# Nanobody design against a PASTA domain-containing protein

The target is a PASTA domain-containing protein from Natrialbaceae, and the sequence used here may be a single domain of it. The site is a sheet face where small hydrophobic residues lie among glutamates, next to the target's N-terminal segment.

Target sequence: MAIPGYDSSNVAEYTLEQVGARVAVVAGVVPDAFGLEKSGDEGPVDALGDPVELQAVDDLKAVEAVEITLVYDPSRLPPGASPTDVAVAVDTDKGWEPLESTVDLEETTVTALLNDRPPGSTVVAGYDDRDDESDETSA

Starting nanobody: QVQLVESGGGLVQAGGSLRLSCAASGIHIVFSIMAWYRQDPGKQRALVARISNLGGTDYDDSVKGRFTISRDNAKNTVHLQMNSLKPEDTAVYYCNADDKIEDREYWGQGTQVTVSS

Predicted complex (target, then binder):
Amino acid sequence: MAIPGYDSSNVAEYTLEQVGARVAVVAGVVPDAFGLEKSGDEGPVDALGDPVELQAVDDLKAVEAVEITLVYDPSRLPPGASPTDVAVAVDTDKGWEPLESTVDLEETTVTALLNDRPPGSTVVAGYDDRDDESDETSA
Amino acid sequence: QVQLVESGGGLVQAGGSLRLSCAASGIHIVFSIMAWYRQDPGKQRALVARISNLGGTDYDDSVKGRFTISRDNAKNTVHLQMNSLKPEDTAVYYCNADDKIEDREYWGQGTQVTVSS
């Protein structure tokens, strides 16, 4: 009952347990060099966890999905912060940008699901205070 | 909690068409092999159509050329376009997800398709 072009291992999963990161990929080509490592870069000052590097992300081809799940440290949230403002952020040539994300309060994880390659290779769990378009002088 | 909900079944004259839909919640179907099965009274469920994570399809010979399975990952739905329906297509149709992240299989509750002569 083989389907032409069917591959029962179409989902590639990667885990970096020491920082609580998981990535799942559905793509036509996933290079052998693709993987996760702890980033040598410092994250933004409002980071809620350690940054993670996605190795060889530019070599993914025909991407249907990239799902990024990161553990965040809820003790780093400012007083009065909403946990639902936690997001996966990616480091782009325009700076750190938040991705549309879903928070699991019980597991203290944040997940972003992309339908293409991420726009950068370093990701971090962050509190999205910079996306506030009502940015006014201090109060 | 994962849920698959079928819709689009009903009564149709032979030669007509129906479009079945399956809406998923609690999983992202992009990580699943999706399928439609049919069940006749007193029989085991039989594969009708299957679509892989990357869009490869497989069909039972009796429906090939008449039925088309498709997926919409953005809407988290899968469809079965059923054309040139025959009375022998009458059955309960089930949506099935074989999720590769959780390594689990999920089933809908089924939708009745009845084709009258």

All structures and outcomes here are computed predictions, and none has been tested experimentally. Residues are numbered sequentially along each chain, not by an antibody scheme. Each step mutates the parent, meaning the best binder so far.

At the start, binder F31 in CDR1 lies across the sheet, accompanied by H28 and V30. In CDR2, N53 and L54 meet target N10, while K100 and I101 in CDR3 reach target V11 and E13, respectively.

## The sheet face and the surrounding CDRs

The first step assesses I101S, at a residue resting against target E13. The binder is predicted to underperform the parent by far. No reliable pose emerges, which suggests that serine lacks the nonpolar bulk needed here.

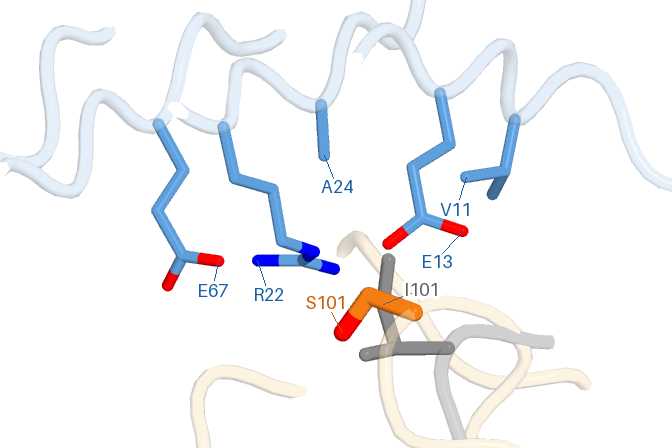
I101S near target E13, R22 and A24, with the old side chain gray, the new one orange and target residues blue. Only one of the repeated predictions is pictured each time, with dashes for its possible hydrogen bonds; the text follows the consensus of the predictions, so the two can differ.

D58K reverses the charge of a CDR2 residue with no stable target contact. Modelled binding drops sharply. The binder cannot be placed with confidence despite the target's acidity, and the contacts do not explain why.

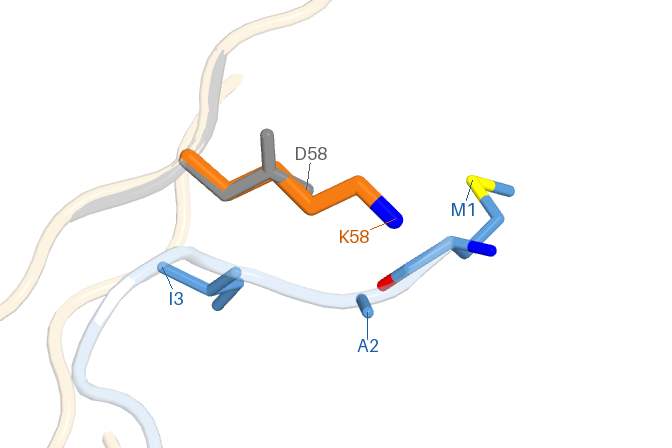
D58K overlaid on the parent's pose, with target M1, A2 and I3.

The next step combines F31H, I33F and T57D. Of these positions only F31 engages the target, at V11, A24, V26, A65, E67 and L113. The change badly hurts predicted binding. The pose becomes uncertain, plausibly because histidine is too polar for this patch, though any of the mutations could be responsible.

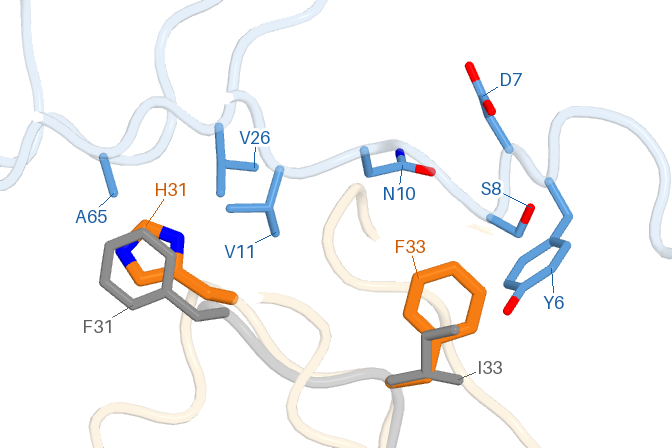
F31H and I33F overlaid on the parent's pose, with target Y6, V11, V26 and A65.

F31N replaces the same ring, alongside I33M and G56N at positions without steady contacts. This set seems to hurt binding severely in the model. Again no pose is dependable, and losing the ring is the likely cause, although it is not isolated.

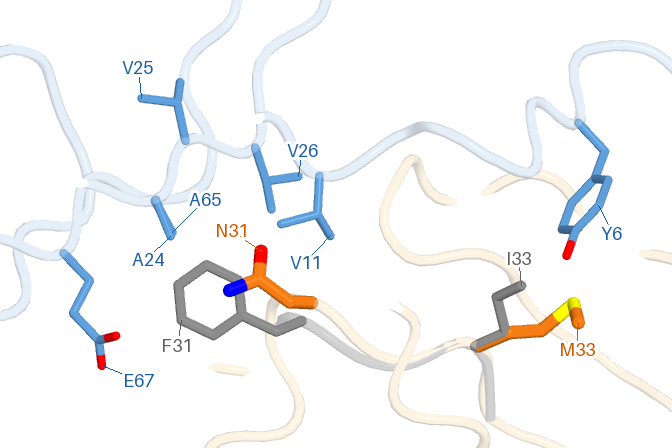
F31N and I33M overlaid on the parent's pose, with target Y6, A24, V26 and A65.

N53P, L54I and K100F come together. In the parent, N53 touches target N10, L54 touches target N10, V26 and A27, and K100 lies against target V11 while hydrogen bonding to the target's S8 backbone. With these mutations, the binder is predicted to hold the target more firmly, and it becomes the parent.

The pose shifts: P53 meets target Y6 and V26, I54 meets target Y6 and N10, and F100 stays on target V11. Binder I33 and S52 gain target I3, while V30 loses target V26 and F31 loses target V11. Nonpolar packing on the N-terminal loop may outweigh the lost hydrogen bond, but no single mutation can take the credit.

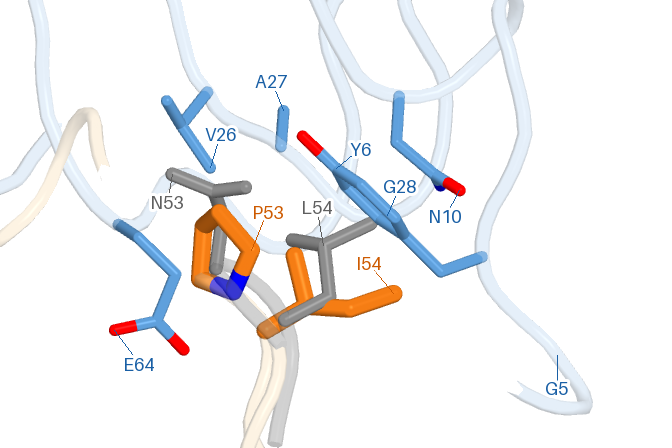
N53P and L54I with target Y6, N10, V26 and A27.

G56Y and I101Q alter a glycine that grazes target I3 and an isoleucine now lying on target E13 and A24. Under this pair, computed affinity moves far downward. The model finds no convincing pose, perhaps because 101 turns polar or because tyrosine fits poorly at 56.

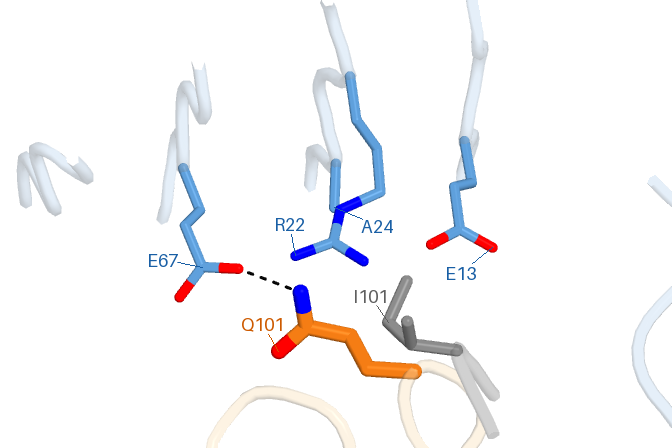
I101Q with target E13, R22, A24 and E67.

V30Q replaces a valine that sits against target E64 and A65. The binder falls far short of the parent in the prediction. Q30 keeps only target A65, and a new hydrogen bond from binder H28 to target E67 does not compensate. A compact nonpolar side chain probably fits better here.

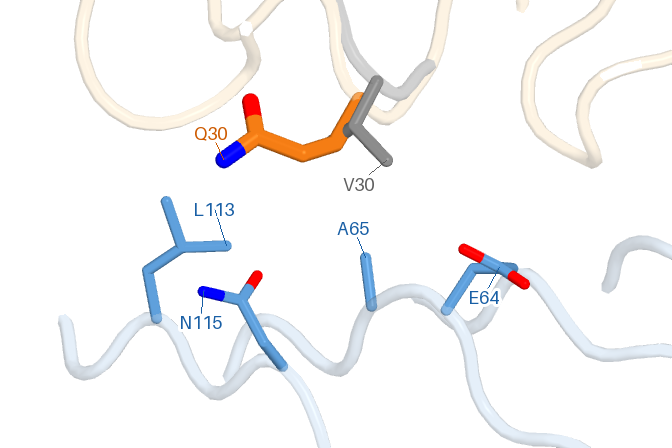
V30Q with target E64, A65 and L113.

## The N-terminal loop and the strand beside CDR3

D98W puts a large ring at a CDR3 position with no lasting target contact. Binding drops steeply, per the model. W98 reaches target M1 and I3, and binder F100 gains target Y6, but R50 and S52 lose target I3 and I54 loses target Y6. The tryptophan seems to disrupt CDR2's hold on the loop.

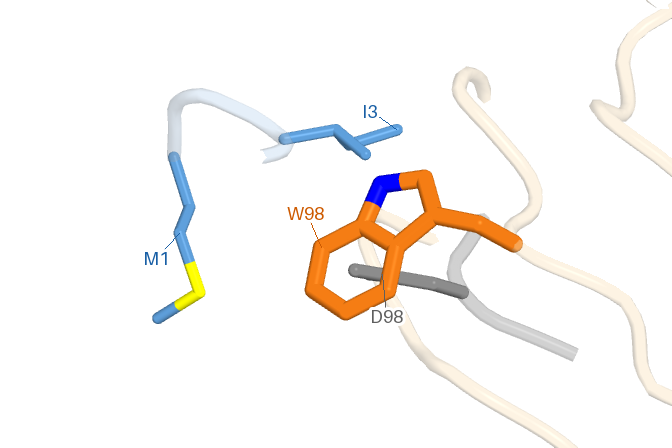
D98W with target M1 and I3.

S52G, T57P and I101V follow. Binder S52 contacts target I3 and Y6, T57 brushes target I3, and I101 rests on target E13 and A24. The change hurts predicted binding. G52 and P57 make no steady contact, and V101 only skims the sheet. Binder R50 loses target I3 and I54 loses target Y6, although V30 gains target V26 and F100 gains target I3. The smaller side chains at 52 and 101 may loosen the fit, but no mutation is tested alone.

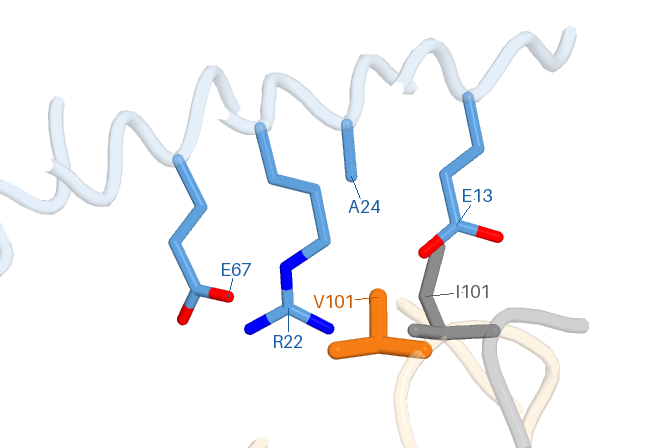
I101V with target E13, R22, A24 and E67.

D98A and F100L replace an aspartate that makes no stable contact and a ring lying on target V11. The pair seems to help modelled binding and is carried forward. A98 remains off the target and L100 keeps target V11, which binder P53 and I101 now also reach. Target V26 trades binder P53 for V30, and binder I33 loses target Y6. Smaller residues may let the loops settle, but the two effects are not separated.

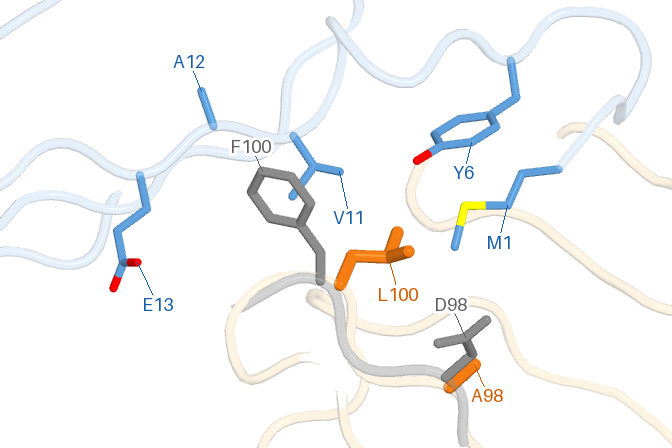
D98A and F100L with target M1, Y6 and V11.

I101F enlarges a residue now touching target V11 and E13. With it, the binder is expected to hold the target more firmly, so the mutation is kept. The ring spans target V11, A12, E13 and A24, and this broader nonpolar coverage likely explains the gain. Binder I33 regains target Y6 and P53 returns from target V11 to V26, while I54 loses target A27 and L100 eases off target V11.

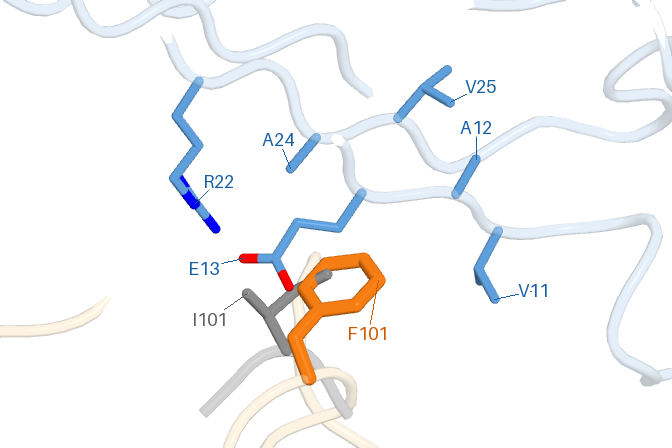
I101F with target V11, A12, E13 and A24.

## The aromatic contacts and the CDR2 edge

F31Y adds a hydroxyl to the ring covering target A24, V26, A65, E67 and L113. Under this mutation, modelled affinity moves sharply downward. The binder has no trustworthy pose, suggesting that this patch cannot accommodate a buried hydroxyl.

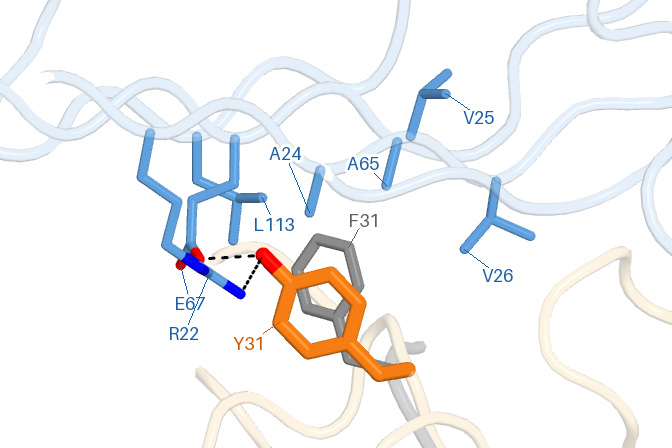
F31Y with target A24, V26, A65, E67 and L113.

T57W enlarges a residue in slight contact with target I3 and P4. The binder is predicted to perform much like the parent, which is retained. Tryptophan only brushes the same residues, so its bulk probably stays largely in solvent.

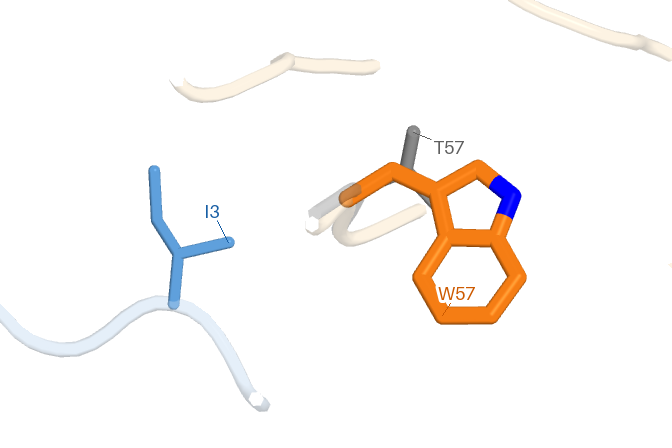
T57W with target I3.

F101Q puts an amide in place of the ring lying on target V11, A12, E13 and A24. Binding drops heavily, per the model. No pose can be assigned with confidence, and glutamine probably cannot supply the nonpolar surface that this part of the sheet favors.

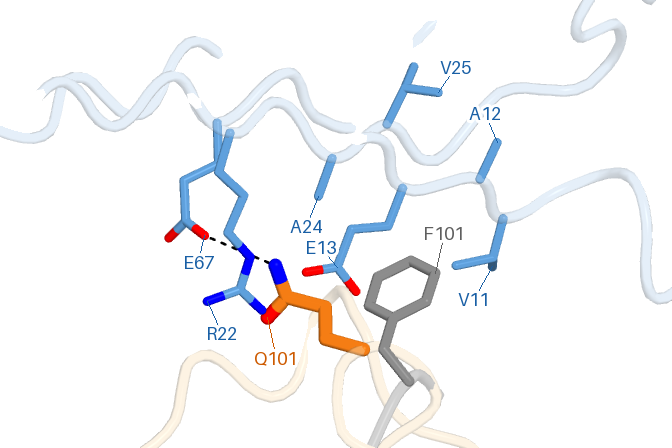
F101Q with target V11, A12, E13 and A24.

P53D replaces the proline nestled against target Y6 and V26. The change greatly hurts computed binding. No clear pose remains, and burying a carboxylate against these hydrophobic residues is likely costly. The proline's rigidity may also matter.

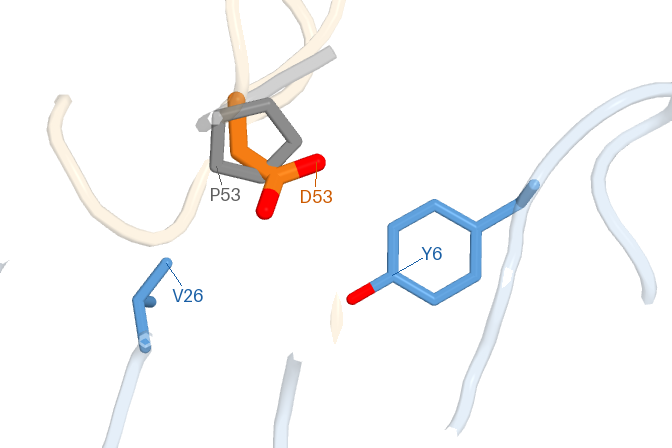
P53D with target Y6 and V26.

G56M and F101Y change a glycine that lightly touches target I3 and P4 and the ring on target V11, A12, E13 and A24. The pair seems to hurt predicted binding badly. The binder's placement is unresolved, so the hydroxyl may be unwelcome at 101, or CDR2 may need glycine at 56.

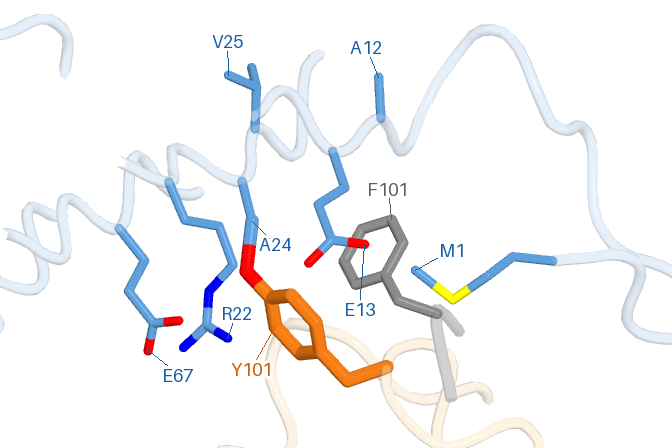
F101Y with target A12, E13, R22 and A24.

S52T, P53N and L100H come next. Binder S52 rests on target I3 and Y6, P53 lies on target Y6 and V26, and L100 skims target Y6, V11 and V26. With these mutations, the binder is predicted to hold the target far less firmly.

T52 only grazes target G5, N53 moves to target V11, and H100 contacts target V11 and hydrogen bonds to target Y6. Binder I54 loses target Y6, and framework N73 loses its hydrogen bond to target E64. The new polar contact apparently cannot make up for CDR2's lost packing.

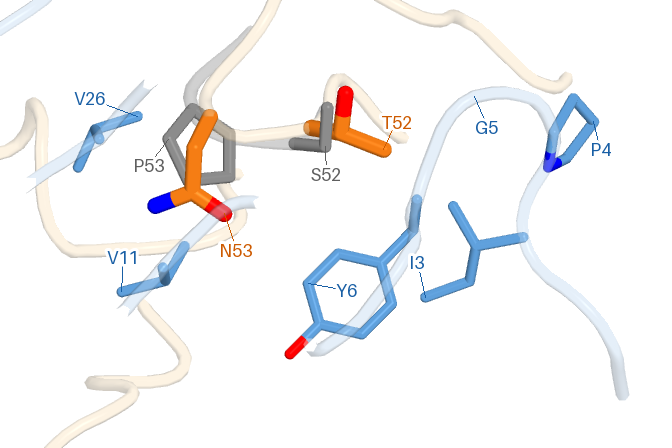
S52T and P53N with target I3, G5, Y6, V11 and V26.

F31Y and L100E alter the ring on target A24, V26, A65, E67 and L113 and the leucine that brushes target Y6, V11 and V26. Under this pair, computed affinity falls a long way. No credible pose emerges. F31Y is already damaging alone, so the effect of adding a glutamate near this acidic target cannot be judged.

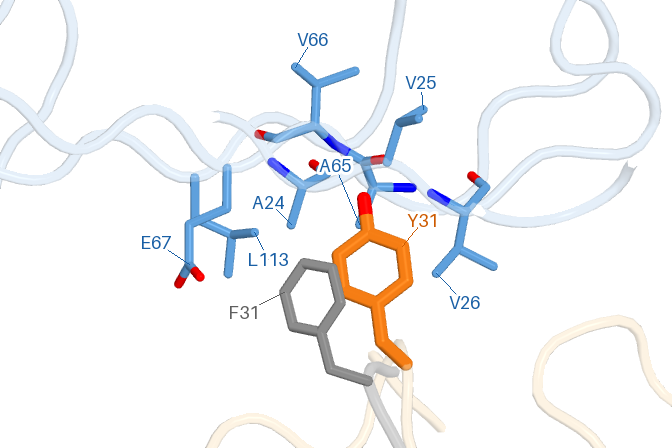
F31Y overlaid on the parent's pose, with target A24, V26, A65, E67 and L113.

## The whole interface

The best design carries N53P, L54I, D98A, K100L and I101F. It is predicted to bind far better than the starting nanobody, and its interface is modelled with confidence.

Final nanobody: QVQLVESGGGLVQAGGSLRLSCAASGIHIVFSIMAWYRQDPGKQRALVARISPIGGTDYDDSVKGRFTISRDNAKNTVHLQMNSLKPEDTAVYYCNAADLFEDREYWGQGTQVTVSS

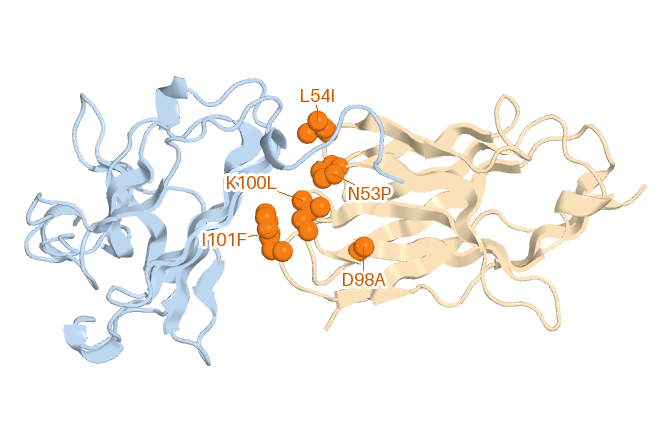
The final complex, with the target pale blue, the binder pale orange and the side chains that differ from the start as orange spheres.

The predictions favor two phenylalanines on the target's sheet. Binder F31 covers target A24, V26, A65, E67 and L113, with compact V30 beside it, while F101 covers target V11, A12, E13 and A24.

On the N-terminal loop, they favor close, mostly nonpolar packing: binder I33, S52, P53 and I54 gather around target I3 and Y6. Hydrogen bonds from binder R50 to the target's M1 backbone and from binder N73 to target E64 complete the interface. Alanine at 98 and leucine at 100 are favored as a pair, and position 57 tolerates tryptophan without benefit.

The predictions argue against polar side chains at binder positions 30, 31, 53 and 101, even a single added hydroxyl at 31, and against tryptophan at 98 or lysine at 58. Every variant that replaces binder G56 also fares poorly, though always alongside other mutations, so keeping that glycine is the cautious choice.